The starting design was an 85-residue helical minibinder, set against a 4Fe-4S binding domain-containing protein from Proteinivoraceae.

Target sequence: MNMYNDYIIKILVEEHSIDVVSFGEKSDGTKYVIAGVILPKGLRDTQNLVDVSGSYFQLFNKLRKGFAQSFSLLERYNYRCQGVSPISVKEDLRGLARIAGIGERGLNRSILHKDYGCNLLFSAFYTNAPIKPFRGKVPDYCFKCGACIEVCPGKAISQRGVSIPRCTPYSLRACQKCLDICPVGNKKEDIYERKNFDNR

Starting binder: NFLEEYFSEENLEEWREILEEELRRARGDPEAERIIREHLDLTRRIMRAKERGDMEEARRYMMRHLAFEMRNKDQIQAIYPEYLN

Predicted structure:
Amino acid sequence: MNMYNDYIIKILVEEHSIDVVSFGEKSDGTKYVIAGVILPKGLRDTQNLVDVSGSYFQLFNKLRKGFAQSFSLLERYNYRCQGVSPISVKEDLRGLARIAGIGERGLNRSILHKDYGCNLLFSAFYTNAPIKPFRGKVPDYCFKCGACIEVCPGKAISQRGVSIPRCTPYSLRACQKCLDICPVGNKKEDIYERKNFDNR
Amino acid sequence: NFLEEYFSEENLEEWREILEEELRRARGDPEAERIIREHLDLTRRIMRAKERGDMEEARRYMMRHLAFEMRNKDQIQAIYPEYLN
Repeated sequence: MNMYNDYIIKILVEEHSIDVVSFGEKSDGTKYVIAGVILPKGLRDTQNLVDVSGSYFQLFNKLRKGFAQSFSLLERYNYRCQGVSPISVKEDLRGLARIAGIGERGLNRSILHKDYGCNLLFSAFYTNAPIKPFRGKVPDYCFKCGACIEVCPGKAISQRGVSIPRCTPYSLRACQKCLDICPVGNKKEDIYERKNFDNR
Repeated sequence: NFLEEYFSEENLEEWREILEEELRRARGDPEAERIIREHLDLTRRIMRAKERGDMEEARRYMMRHLAFEMRNKDQIQAIYPEYLN
């Protein structure tokens, strides 16, 4: 329905095989595009920082290439684009995903997508292009099953959410058990892909 | 905002409570006492700066708190679980 939404979706989804695209607007009126790629759970299980860094860079590069083509298109129409810094302390990509209607946070504090659960790596860019942002109620896919509570080695998770201080000793070593156990978005095909990563 | 969530007043109070209890339990373990004490001092400095309304100082200690955690991640992972329970 919106011409610029359609252009951006075609570039990101059809031409760059990006798995999720949505559009949001911050409270200050700033509009943005948020995109996500599937993060294989086998990748999260590895303790080898070199392998993890290389694999994450490949996923980020896919997003960067799609964004560069989107920027070229929008700038040809005299609009401005600015990538959201991944190291910015002023911006939270998960918060942008929520505002753009991708999903509510589960008990494990991750954004839960209908089809992919918490298995997405996000990137975003701001633009003054006249995109149409998501409007409506953010869907909540967490059914409060408590699997993340049971698996947490720091006992950091409750029905109220995650205690950051209790989680920190484990998260500093890349603990992701609460993400790996989450049943939302886990299909048999996704399990197969994770096993293939694990057999490396 | 990551800093605002990570260092909310509720989280800072929980940090202080946890680190104070860990420090008490770590009596007689000088390496653990040193690490836990420094972590607690950084937590308290953030809290005091926020109480004064000095958000620039608070942000400086927030960054130091994160840097301390990264530099000492192996020791924190080895030590803190023994004293959390």

The binder lay mostly along a helical stretch of the target running from I164 to R173. From the binder's first two helices, Y6, E14 and W15 covered the patch formed by the target's S163, I164, P165 and T168, while binder E5 reached across to target R109. The binder's fourth helix met the rest of the stretch, at P169, Y170, L172 and R173. All structures and outcomes here were computed rather than measured, so real binding may differ.

The first variant, Y80A, ranked better than the starting design. In the binder's fourth helix, the tyrosine had rested against target P169, and alanine kept that contact with only a methyl group. Around it, binder Q77 took over from P81 against target Y170, and binder N11 came into contact with target P165. The large ring may have been keeping the helices from settling onto the target. Y80A was carried forward into the baseline, the best design so far, on which each new variant was built.

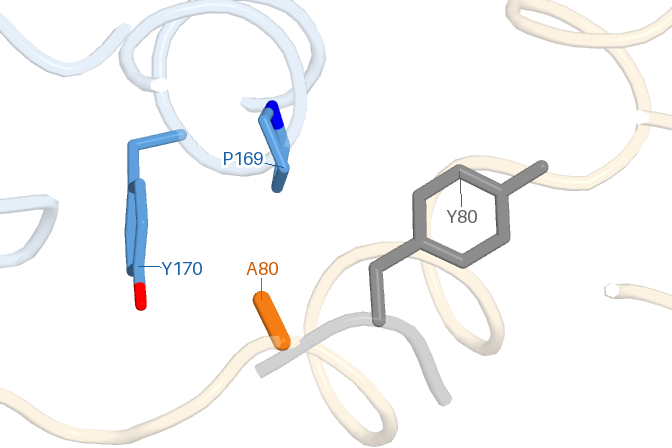
Y80A beside target P169 and Y170, with the old side chain in gray, the new one in orange and the target's residues in blue. Each close-up shows one of several predicted models, with close polar atoms joined by dashes; the text goes by what most predictions agree on, which may be fewer bonds.

The swap E5Q, in the binder's first helix, scored far below the baseline. Glutamate had formed a salt bridge with target R109, and glutamine has nearly the same shape without the negative charge. The variant could not be placed reliably on the target, so there were no new contacts to interpret. At this stage, the design may have depended on that charge pair to hold its position.

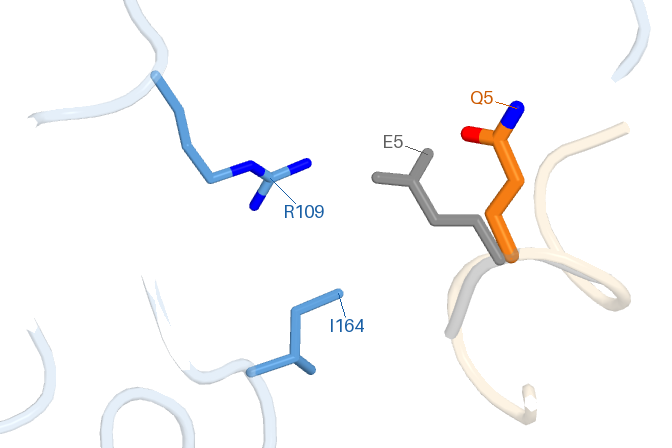
E5Q overlaid on the earlier design's pose, with target R109 and I164.

With D74Y in the fourth helix, the design ranked far worse. The aspartate had paired with the positive charge of target R173, whereas the tyrosine variant had no dependable predicted arrangement. Losing the charge, adding a bulky ring, or both could have been responsible.

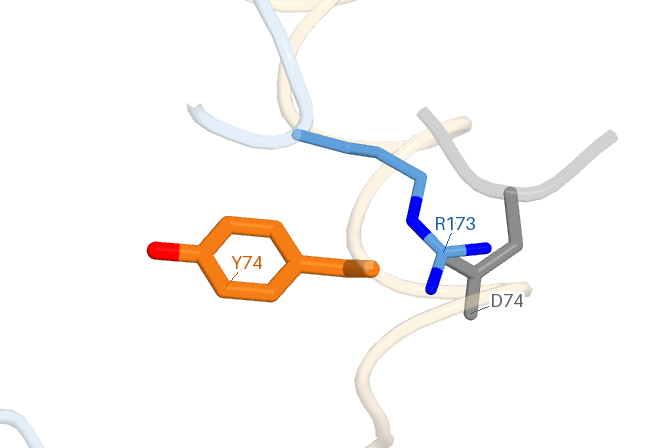
D74Y and target R173, with the variant superimposed on the earlier pose.

I76L, a little further along the same helix, scored below the baseline. Isoleucine had sat snugly against target P169 and L172, but leucine only grazed them. The two side chains are equally large and similarly hydrophobic, which points to shape. Isoleucine branches right next to the backbone, and that may be where this surface needed filling.

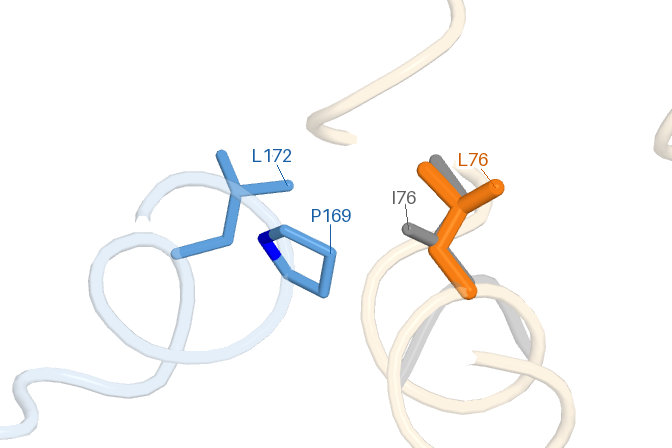
I76L next to target P169 and L172.

The next variant combined K73L and Y83F, both in the fourth helix, and ranked far worse. In the baseline, binder K73 lay against target L172, and binder Y83 against target G154 and K155. The swaps removed a long, charged side chain and a ring hydroxyl, and the binder's placement became uncertain. Because they were made together, neither can be singled out as the cause.

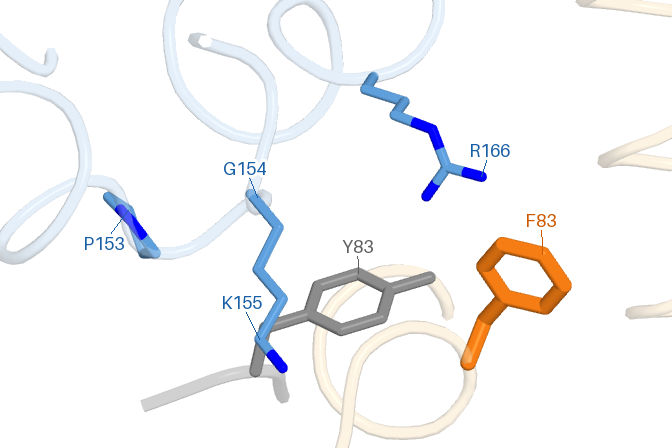
Y83F overlaid on the earlier pose, near target P153, G154, K155 and R166.

Back in the first helix, Y6Q scored far below the baseline. The tyrosine had done double duty, leaning on target I164 and hydrogen bonding to target T168. With glutamine, no trustworthy model of the complex emerged. Glutamine can form hydrogen bonds but lacks a broad aromatic face, which this version of the binder may have needed.

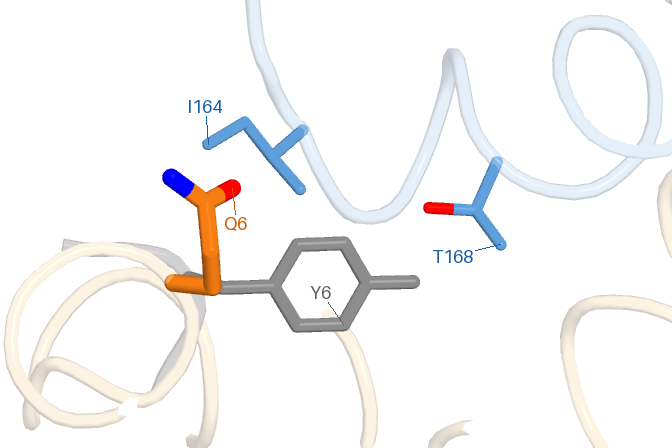
Y6Q with target I164 and T168, superimposed on the earlier pose.

Q77H, in the fourth helix, ranked better than the baseline. Glutamine had touched target P169, Y170 and R173, with a hydrogen bond to R173. Histidine gave up P169 but kept the rest, including the hydrogen bond, so the contacts alone do not explain the gain. One possibility is that a flat group fitted better beside the target's tyrosine and arginine. Q77H joined Y80A in the baseline.

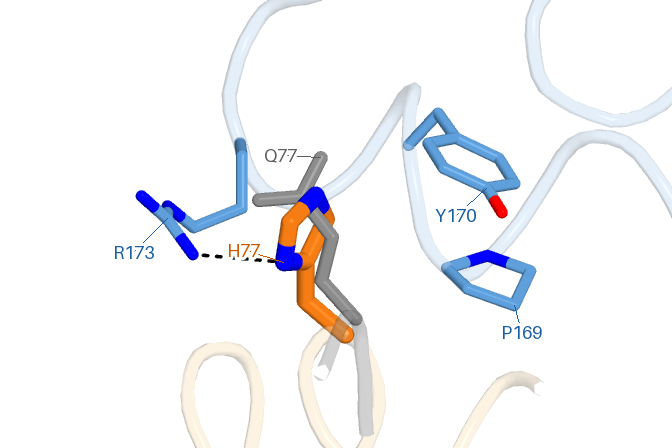
Q77H among target P169, Y170 and R173.

Near the end of the fourth helix, E82R and L84M together scored above the baseline. Binder E82 had only brushed target P153 and Y170, and the arginine replacing it made no lasting contact. Position 84 went the other way: leucine had found no consistent partner, while methionine settled against target G154 and R166. Binder A80 also reached target Y170, and binder N85 gained a hydrogen bond to the backbone of target P153. In exchange, binder E14 lost a salt bridge to target R166, and binder Y83 parted from target K155.

The reach and flexibility of methionine offer a plausible explanation, but neither swap was tested alone, so the gain belongs to the pair. Both were carried forward.

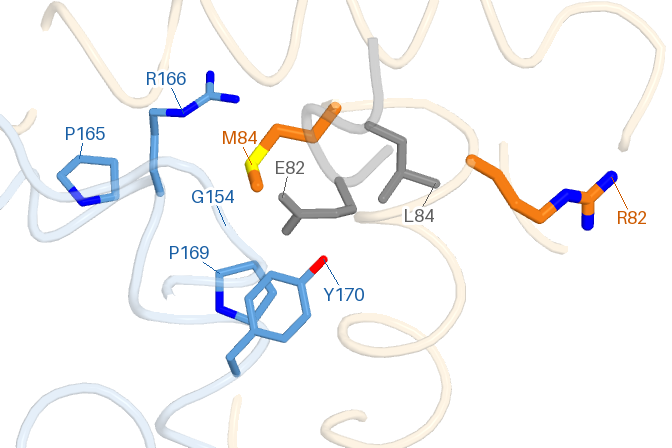
E82R and L84M near target G154, P165, R166, P169 and Y170, with the old binder overlaid on the new pose.

Pairing E5Q with Y6D in the first helix left the ranking about the same. Binder E5 had bridged to target R109 and touched I164, though it also sat near the like charge of target D92. Glutamine merely skimmed D92. At position 6, aspartate lost the hydrogen bond to target T168 and hardly reached I164. Elsewhere, binder I18 picked up target R166, and binder N11 let go of target P165.

This was a striking contrast with the earlier single swaps at these positions. Perhaps the revised fourth helix had made the first helix less important, or perhaps the new aspartate offset the lost negative charge. The contacts do not settle the matter, and the baseline kept E5 and Y6.

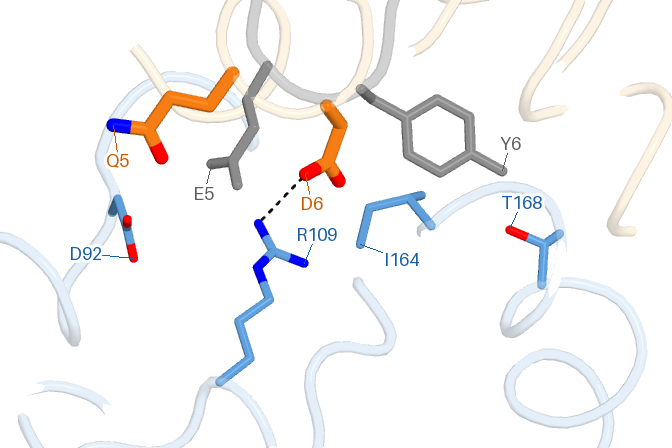
E5Q and Y6D with target D92, R109, I164 and T168.

I76V scored roughly level with the baseline. Although valine is a carbon smaller than isoleucine, it stayed in contact with target P169 and L172. It also shares isoleucine's branch next to the backbone, which leucine lacks, supporting the idea that shape mattered more than size here. Isoleucine was retained.

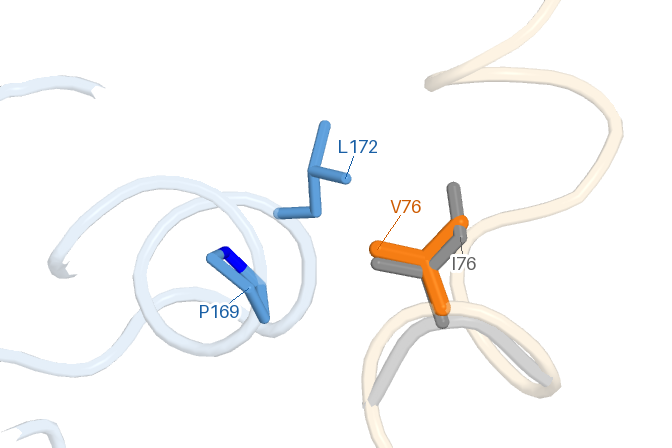
I76V alongside target P169 and L172.

The swap D74E made little difference to the ranking. Glutamate preserved the salt bridge to target R173, and its longer side chain also lay against that arginine. Taken with the tyrosine variant, this suggests that a negative charge suited the position and that its exact reach was less important. The baseline kept aspartate.

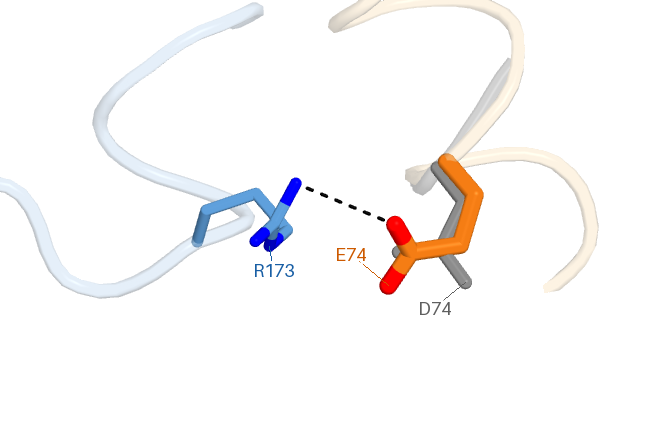
D74E beside target R173.

A80P ranked far worse than the baseline. Alanine had nestled against target P169 and Y170, but proline held no stable contact with the target. The losses spread along the binder: I76 left target L172, M84 left target G154, and N85 lost its hydrogen bond to target P153. New contacts from binder E14 and I18 to target R166 did not compensate. Proline cannot donate the backbone hydrogen bond that a helix relies on, so it probably distorted this part of the fourth helix.

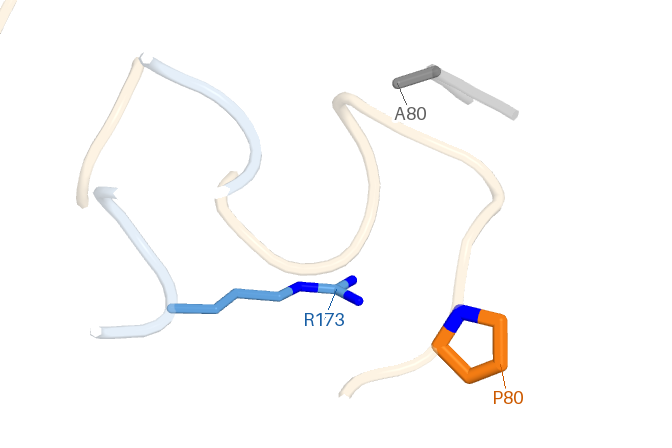
A80P and target R173, with the old binder superimposed on the new pose.

With M70Y, earlier in the fourth helix, the design scored about even with the baseline. Methionine had been at the very fringe of target L172, and tyrosine engaged it no more closely. The position seemed too peripheral for a ring to add anything, and the swap was not kept.

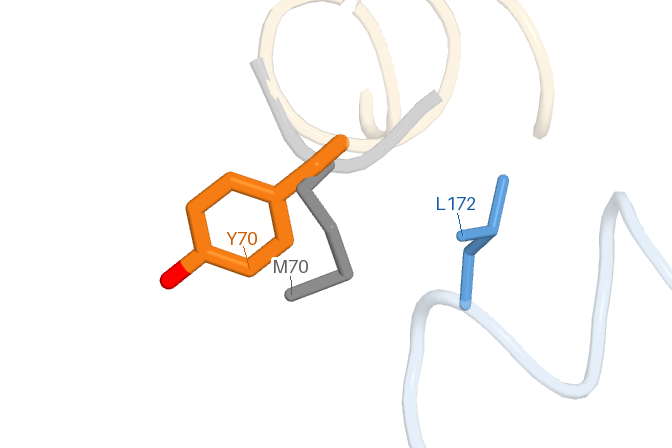
M70Y near target L172.

In the second helix, I18L ranked on a par with the baseline. Leucine maintained isoleucine's contact with target P165 and extended it to R166. Either hydrophobic shape apparently served here, and touching more of the target brought no clear benefit. Isoleucine stayed.

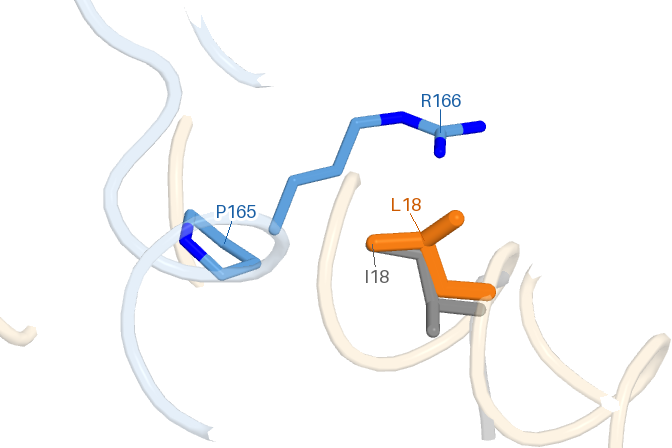
I18L with target P165 and R166.

H77R left the design ranked about where it was. Like histidine, arginine lay against target Y170 and R173, but it did not hydrogen bond to R173. Binder N85 meanwhile traded its hydrogen bond to target P153 for a backbone hydrogen bond with target R166. Arginine also ends in a flat group, so the result fits the idea that packing counted for more than the hydrogen bond at position 77. Histidine remained in place.

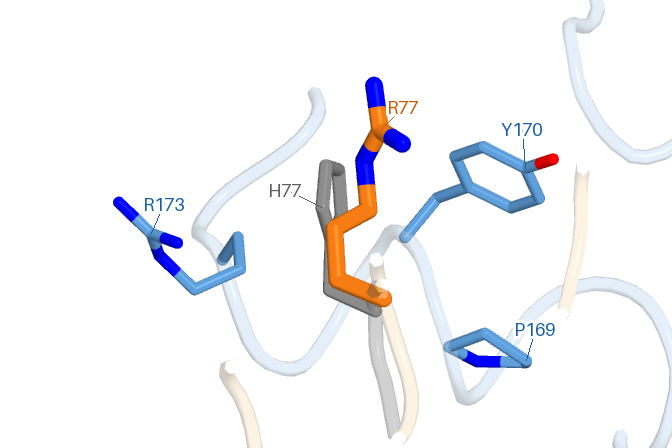
H77R among target P169, Y170 and R173.

The best design overall carried Y80A, Q77H, E82R and L84M, all in the fourth helix. It ranked far better than the start, and its interface was predicted with confidence.

Final binder: NFLEEYFSEENLEEWREILEEELRRARGDPEAERIIREHLDLTRRIMRAKERGDMEEARRYMMRHLAFEMRNKDQIHAIAPRYMN

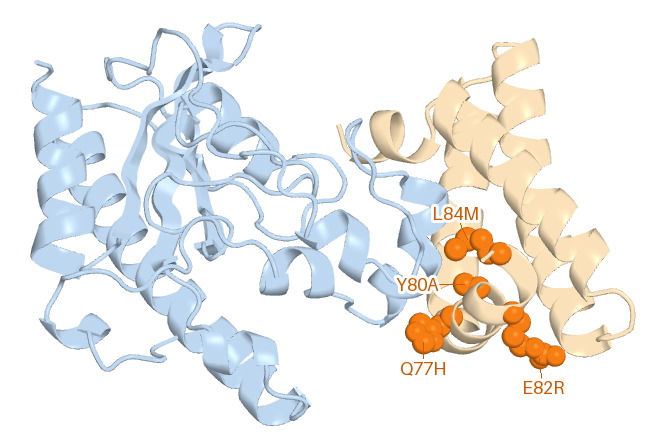
The whole final complex, with the target in pale blue, the binder in pale orange and the side chains changed from the start as orange spheres.

Against this target, the predictions favored an unbroken helix fitted closely over P169, Y170, L172 and R173. On the binder, that meant a small alanine at 80, isoleucine or valine at 76, histidine or arginine at 77, and an acidic residue at 74 facing target R173. Methionine at 84, reaching target G154 and R166, was favored in combination with arginine at 82. The binder's E14 and W15 covered the area around target P165 but were never varied, while nearby position 18 accepted isoleucine or leucine.

The predictions argued against proline or a bulky tyrosine at binder position 80, leucine at 76, tyrosine at 74, and the combination of K73L and Y83F. In the first helix, glutamate at 5 facing target R109 and tyrosine at 6 against target I164 and T168 were the safer choices. Changing either to glutamine was very costly in an earlier baseline, even though a later one tolerated replacing both.